User: A phenylalanine, the first of an adjacent pair on a helix, marks the binding site on this target, a FadR/GntR family transcriptional regulator from the Stutzerimonas stutzeri subgroup.

Target: AGTFVRSNRDPSELLESLDHAALHDQLEVRRALEVEAARLAASRRTDDDLKAISDALGARASWTDAASLEAFVLRDAQFHLSIVRASHNAALVEMYRFFWAGLQNTIARTEAEKHLPEPTYQAHAAVYEAIVRGCPEQAAIAASELLTPALQALSSTTKKATNKPE

Starting minibinder: SDDDEEDYERLEELADEFKEAFERYQEKLEEFKDGDVDKDEVREALEEVKDIATEAVELLRKRAASQ

The predicted pose of the binder on its target:
């Protein structure tokens, strides 16, 4: 009964069921924090912040080795963390840092993310560009749009009970 | 103002609560990987994290709107 990870021979089914629902909730938390961080960053960024975000955007984009999803997720996290730091809200930074530090321990979550639509470089750049322009609501919209397709896909996938795209 | 101080204090409390809730979630996830808890316990712990994040975001939006 209460213990159900008895056999690791079918970990993808158990992890996918937990991963889809938990991943959806994790992405909602992520979106909530990142959207507000982008809004604040557009109002509060310094030139040093813009340099850090630009560098992280470039590092994310230039890393093209598909052999390590874990390294790519870390690059993506660093991009978003640079924006959160540009919000200059210590509580938000602390919440976001704890959120991502914990996700390093859940590689299975990262594996499930392989099958989600990935936002384009242009979608990430749009967040940065809105922050450069100092447009808080545009930054918030761009940040929200980064995660919307993945959230929509997770809602559809959990209803279909299929294990992935064909 | 007094409202601003209350909001700062509440936000700091929420950040502490978030850390504690997230640590509980991490513990539940490890216990799940060990077979000691079921997935509903992991989901419940994550819901707590989500609720705290939602309250924090609402407070941040309230402060931004007052500018």
């Amino acid at each position: 009964a209460g213990t159900f990870v008895r056999s690791n021979r079918d970990p993808s089914e158990l992890l996918e069921s937990l991963d889809h629902a938990a991943l959806h909730d994790q992405l909602e938390v992520r979106r909530a924090l990142e959207v507000e961080a982008a809004r604040l960053a557009a109002s509060r960024r310094t030139d040093d912040d813009l340099k850090a975000i630009s560098d992280a955007l470039g590092a994310r984009a230039s890393w093209t080795d598909a052999a390590s999803l874990e390294a790519f997720v870390l690059r993506d996290a660093q991009f978003h963390l640079s924006i959160v730091r540009a919000s200059h809200n210590a509580a938000l930074v602390e919440m976001y840092r704890f959120f991502w530090a914990g996700l390093q321990n859940t590689i299975a979550r990262t594996e499930a993310e392989k099958h989600l639509p990935e936002p384009t470089y242009q979608a990430h750049a749009a967040v940065y560009e809105a922050i450069v322009r100092g447009c808080p609501e545009q930054a918030a919209i761009a940040a929200s749009e980064l995660l919307t397709p993945a959230l929509q896909a997770l809602s559809s996938t959990t209803k279909k009970a299929t294990n992935k795209p064909e | 103002s007094d409202d601003d101080e209350e909001d700062y204090e509440r936000l700091e409390e929420l950040a502490d609560e978030f850390k504690e809730a997230f640590e509980r979630y991490q513990e539940k996830l490890e216990e799940f990987k060990d077979g000691d808890v079921d997935k509903d316990e992991v989901r419940e712990a994550l819901e707590e994290v989500k609720d705290i994040a939602t309250e924090a975001v609402e407070l941040l939006r309230k402060r931004a709107a007052s500018q």

What are the comparisons based on?

Expert: All structures and binding changes are computed predictions, not laboratory measurements. Each variant is built on and compared with the reference, the best design so far.

User: The first variant combines Lys19Asn, Leu46Tyr, Leu60Gln and Arg61Met. On the target, the original residues touch, respectively, Phe98; Ala22, Asp25 and Gln26; Glu36 and Leu92; and Glu36 through a salt bridge. Is the set harmful or helpful?

Expert: Very harmful, by prediction. No reliable bound arrangement emerges, and no single substitution can be blamed.

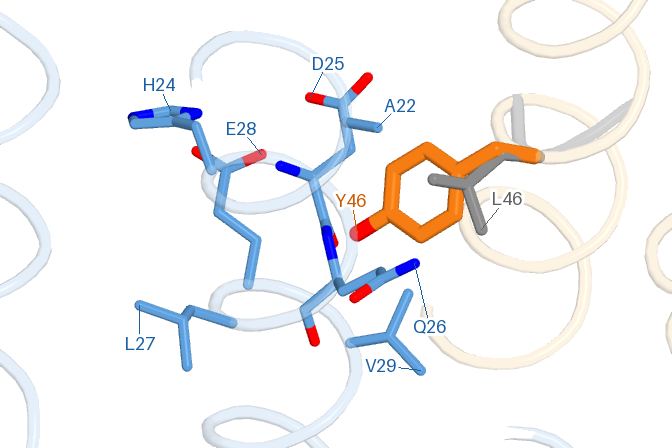
Leu46Tyr is overlaid on the earlier pose near target Asp25 and Gln26, with the old side chain gray, the new orange and target residues blue. In every panel, a dashed line is a polar contact in that particular model; some don't hold up in repeat predictions, and the text doesn't count them.

User: Leu11Tyr replaces a leucine resting on target Ala91. How does it compare with the reference?

Expert: It probably underperforms by a wide margin. The binder cannot be placed with confidence, perhaps because tyrosine is too bulky so near the target helix.

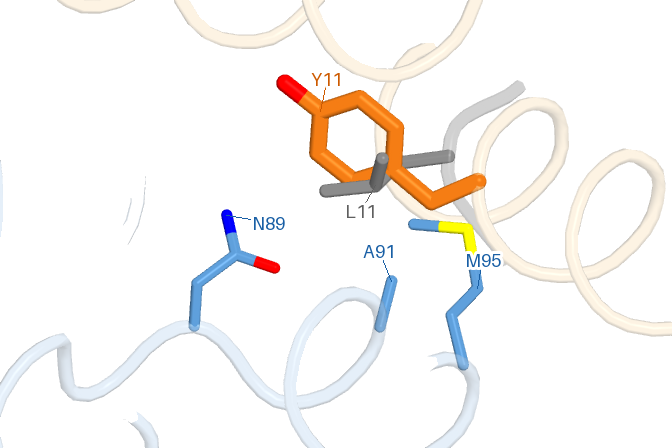
Leu11Tyr is shown with target Asn89, Ala91 and Met95.

User: Lys33Arg alters a lysine that grazes target Asn105. Does it strengthen binding?

Expert: No, predicted binding stays about the same, so the reference stands. Arginine forms a salt bridge with target Asp19, but losses elsewhere, including binder Leu11 against target Ala91, may offset it.

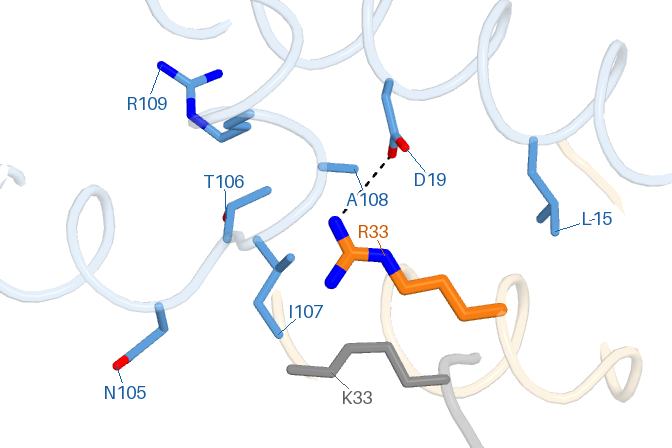
Lys33Arg is shown with target Asp19 and Asn105.

User: Leu60Ile changes a second-helix residue lying against target Glu36 and Leu92. Will the target be bound less tightly?

Expert: No, much more tightly in the model, and this becomes the reference. Isoleucine keeps both contacts and adds target Leu40 and Asn89, while binder Lys19 and Arg43 gain salt bridges to target Glu94 and Asp25. Branching close to the backbone may fit this spot better.

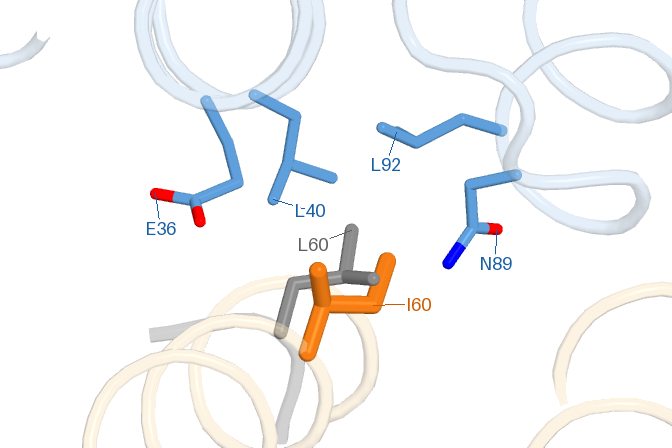
Leu60Ile is shown among target Glu36, Leu40, Asn89 and Leu92.

User: Next come Phe22Ile, Glu30Met, Phe32Ile and Ala56Lys. Binder Phe22 meets target Phe98, Phe99 and Gly102, Phe32 meets target Leu15 and Leu18, Ala56 meets target Met95, and Glu30 has no lasting partner. Improvement or regression?

Expert: A large predicted regression, with no dependable pose. Losing aromatic surface or putting a charge against methionine could be responsible, but the effects are not separated.

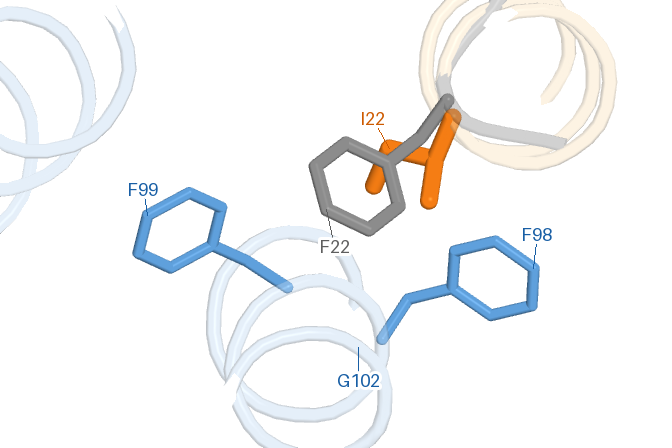
Phe22Ile is overlaid on the earlier pose beside target Phe98, Phe99 and Gly102.

User: Val57Asp replaces a valine touching target Leu33 and Glu36. Does it harm or help the complex?

Expert: It is predicted to harm it severely, leaving the binder's position uncertain. Aspartate probably sacrifices nonpolar packing and repels target Glu36.

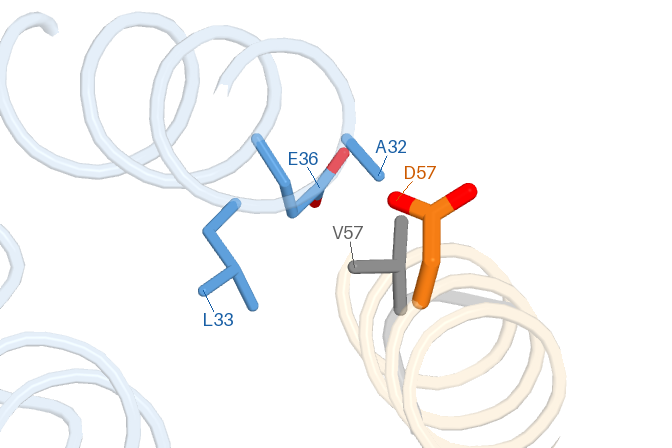
Val57Asp is overlaid on the earlier pose beside target Ala32, Leu33 and Glu36.

User: Ala15Val enlarges a first-helix residue that only just reaches target Ala91 and Met95. Evaluate it against the reference.

Expert: It probably outperforms the reference, and it is carried forward. Valine sits against target Ala91, Glu94 and Met95, plausibly filling space that alanine leaves empty, although a few contacts elsewhere drop away.

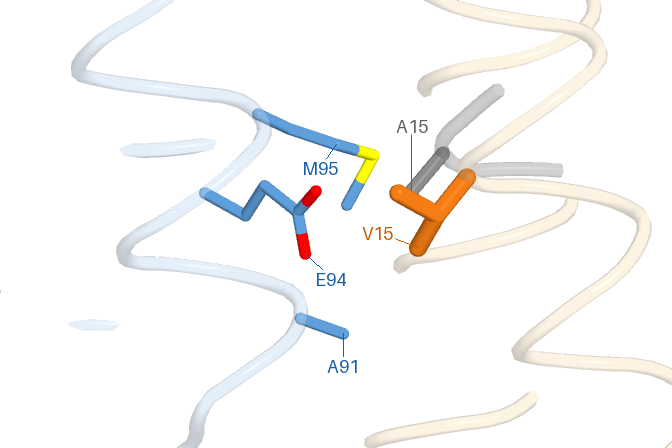
Ala15Val is shown with target Ala91, Glu94 and Met95.

User: Consider Lys19Asp, Leu46Tyr, Ile60Lys and Arg61Tyr. The current residues' target partners are, respectively, Glu94 and Phe98; Asp25 and Gln26; Asn89 and Leu92; and Glu36, Arg39 and Glu137. Does the set strengthen binding?

Expert: No, modelled binding gets far weaker, and no convincing complex forms. Reversing the charge facing target Glu94 and placing lysine against target Leu92 are both plausible causes, neither tested alone.

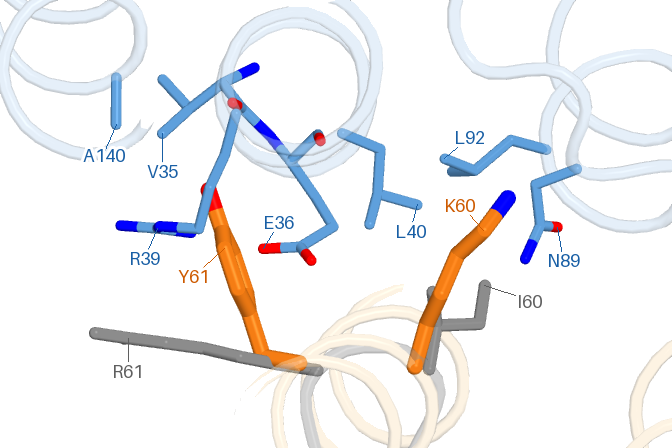
Ile60Lys and Arg61Tyr are overlaid on the earlier pose near target Glu36, Arg39 and Leu92.

User: Now take Val15Gln, Phe18Trp, Glu47Asp and Val57Ser. Binder Val15 touches target Ala91, Glu94 and Met95, Phe18 touches target Met95 and Phe99, and Val57 touches target Ala32, Leu33 and Glu36. Glu47 has no stable contact. Will the target be held less tightly?

Expert: Yes, far less tightly, the prediction suggests, with no trustworthy placement. Making both valines polar while enlarging the ring may disrupt the hydrophobic face, though each one's share is unknown.

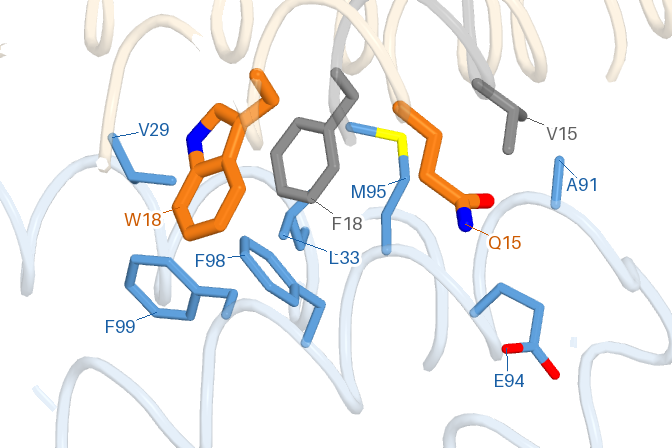
Phe18Trp and Val15Gln are shown with target Ala91, Met95 and Phe99.

User: Another variant has Phe22Met, Leu46Phe, Glu47Gln and Arg63Met. Binder Phe22 lies on target Phe98, Phe99 and Gly102, and Leu46 on target Asp25 and Gln26. The other two lack consistent contacts. Is this an improvement or a regression?

Expert: A predicted improvement, and all four enter the reference. Met22 touches target Phe98, Phe99 and Leu103, Phe46 extends its reach to target Val29, and binder Gln26 gains a hydrogen bond to the backbone of target Gly102. Gln47 and Met63 stay uninvolved. Better packing at positions 22 and 46 is a reasonable explanation, but no substitution is isolated.

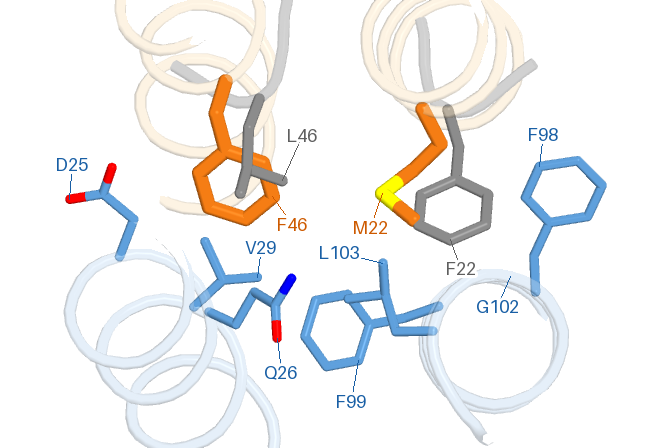
Leu46Phe and Phe22Met are shown with target Val29, Phe98, Phe99 and Leu103.

User: Lys50Arg swaps a lysine that pairs with target Glu28 and leans on target Val29. Harmful or helpful?

Expert: Neither; it is predicted to be roughly neutral and is not kept. Arginine preserves those contacts and adds a salt bridge to target Asp25, so either positive side chain may suffice.

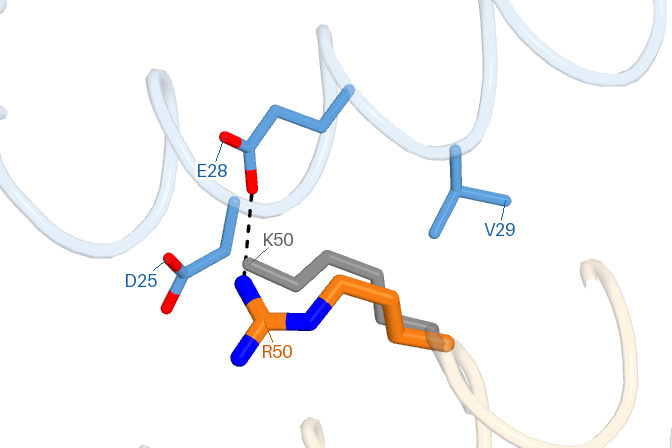
Lys50Arg is shown with target Asp25, Glu28 and Val29.

User: Asp3Glu falls near the binder's beginning, with no regular target contact. How does it compare?

Expert: It probably matches the reference, which stays. Glutamate keeps the charge and likewise finds no partner.

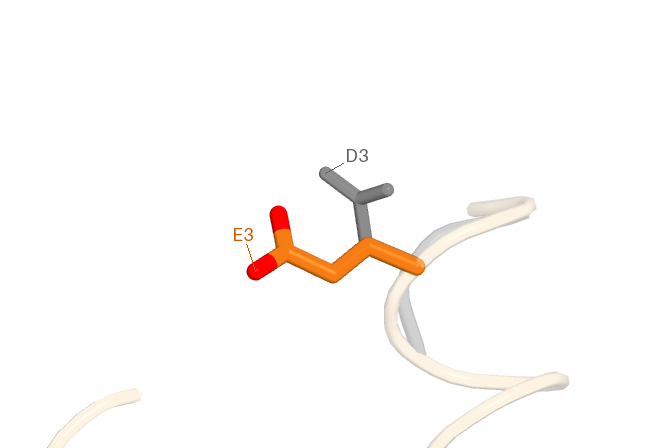
Asp3Glu is shown with no target residue near enough to draw.

User: Ile60Val trims a side chain touching target Glu36, Asn89 and Leu92. Does binding strengthen?

Expert: No, computed binding is about the same, and isoleucine stays. Valine reaches the same residues, consistent with branching near the backbone mattering more than length.

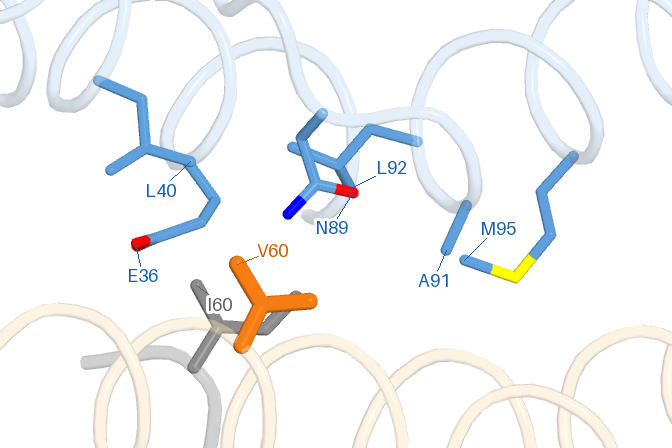
Ile60Val is shown with target Glu36, Asn89 and Leu92.

User: Val49Ile extends a residue that brushes target Val29. Will the target be bound less tightly?

Expert: No, about equally tightly by prediction, so valine remains. Isoleucine makes fuller contact with target Val29, apparently too small a gain to matter.

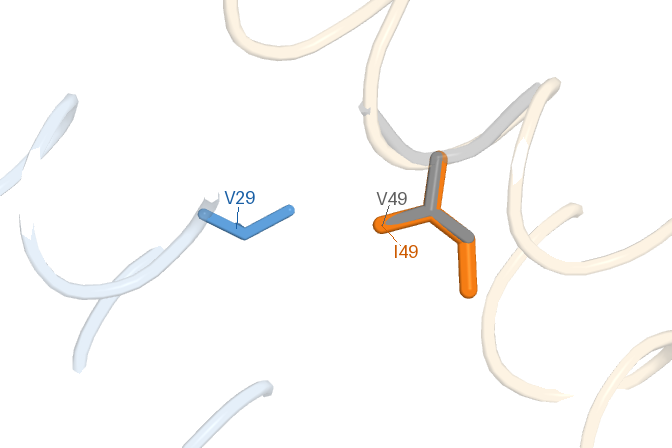
Val49Ile is shown beside target Val29.

User: What of Met22Ile, Gln26Thr, Ala64Trp and Gln67Trp? Binder Met22 touches target Phe98, Phe99 and Leu103, and binder Gln26 hydrogen-bonds to target Gly102. Ala64 skims target Leu40 and Arg44, and Gln67 skims that same arginine. Improvement or regression?

Expert: A predicted regression. Ile22 loses target Leu103 and Thr26 loses the hydrogen bond, while Trp64 and Trp67 settle on target Leu40 and Arg44, respectively. The lost reach at positions 22 and 26 may outweigh those gains, though the four are only assessed together.

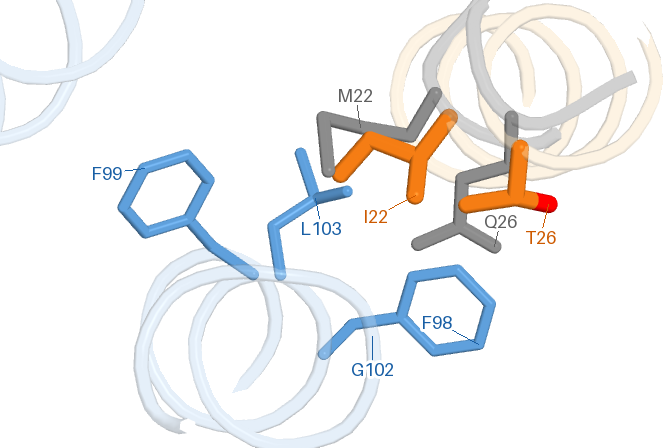
Met22Ile and Gln26Thr are shown with target Phe98, Phe99, Gly102 and Leu103.

User: Lys39Arg changes a lysine in glancing contact with target Leu18. Is it harmful or helpful?

Expert: Neither, in the model, and it is not adopted. Arginine only grazes target Leu18 and Asp19, probably too lightly to contribute.

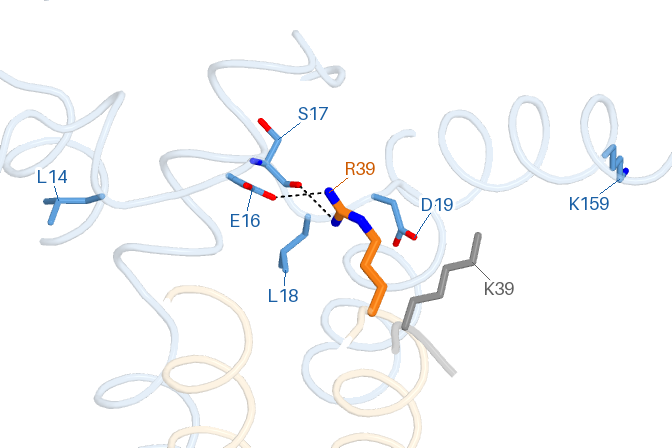
Lys39Arg is shown near target Leu18 and Asp19.

User: Arg61Lys replaces an arginine that forms a salt bridge with target Glu36 and lies against the like-charged target Arg39. How does it fare against the reference?

Expert: It probably performs on par, so arginine stays. Lysine still touches target Glu36 and remains near target Arg39 but lacks the salt bridge, suggesting that bridge is dispensable.

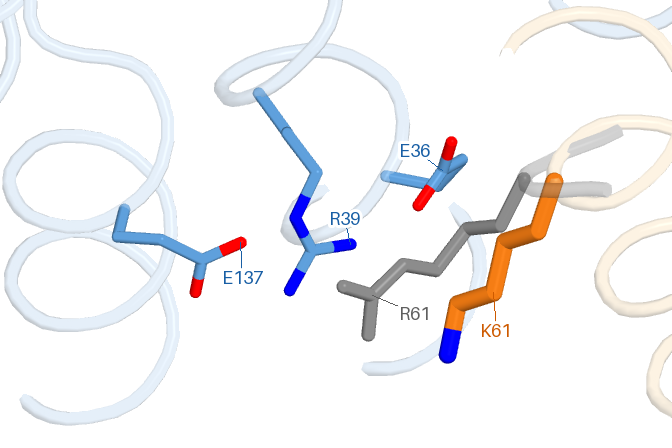
Arg61Lys is shown with target Glu36, Arg39 and Glu137.

User: Which design is best overall?

Expert: The one carrying Ala15Val, Phe22Met, Leu46Phe, Glu47Gln, Leu60Ile and Arg63Met. It is predicted to bind far better than the start, with a confidently modelled interface.

Final design: SDDDEEDYERLEELVDEFKEAMERYQEKLEEFKDGDVDKDEVREAFQEVKDIATEAVELIRKMAASQ

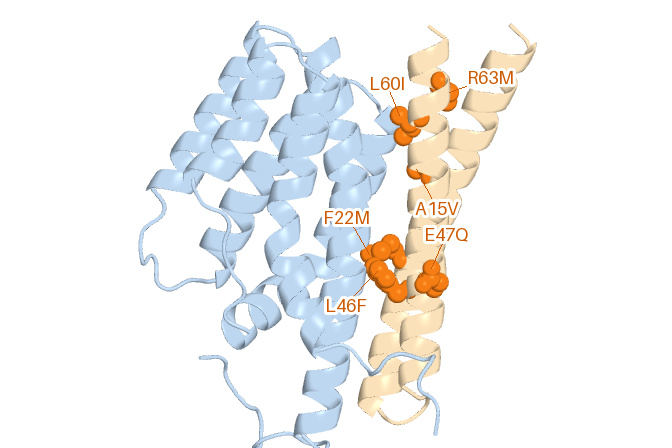
The whole final complex is shown with the target pale blue, the binder pale orange and side chains that differ from the start as orange spheres.

User: What does this target want from a binder?

Expert: The predictions favor a closely fitted hydrophobic face across both binder helices. The clearest preferences are isoleucine or valine at position 60, against target Asn89 and Leu92, and valine over alanine at 15, against target Ala91 and Met95. Methionine at 22, on the target's phenylalanine pair, and phenylalanine at 46, on target Val29, are favored as part of a group. Binder Leu11, Phe18, Phe32, Ala56 and Val57 extend that face.

Around it, binder Lys19, Arg43 and Lys50 pair with target Glu94, Asp25 and Glu28, and binder Gln26 reaches the backbone of target Gly102. Extra salt bridges and conservative swaps at the edges bring no predicted gain. The predictions argue against tyrosine at 11 and aspartate at 57 and, less certainly because the evidence comes from combined substitutions, against polar or charged side chains at 15, 56 and 60.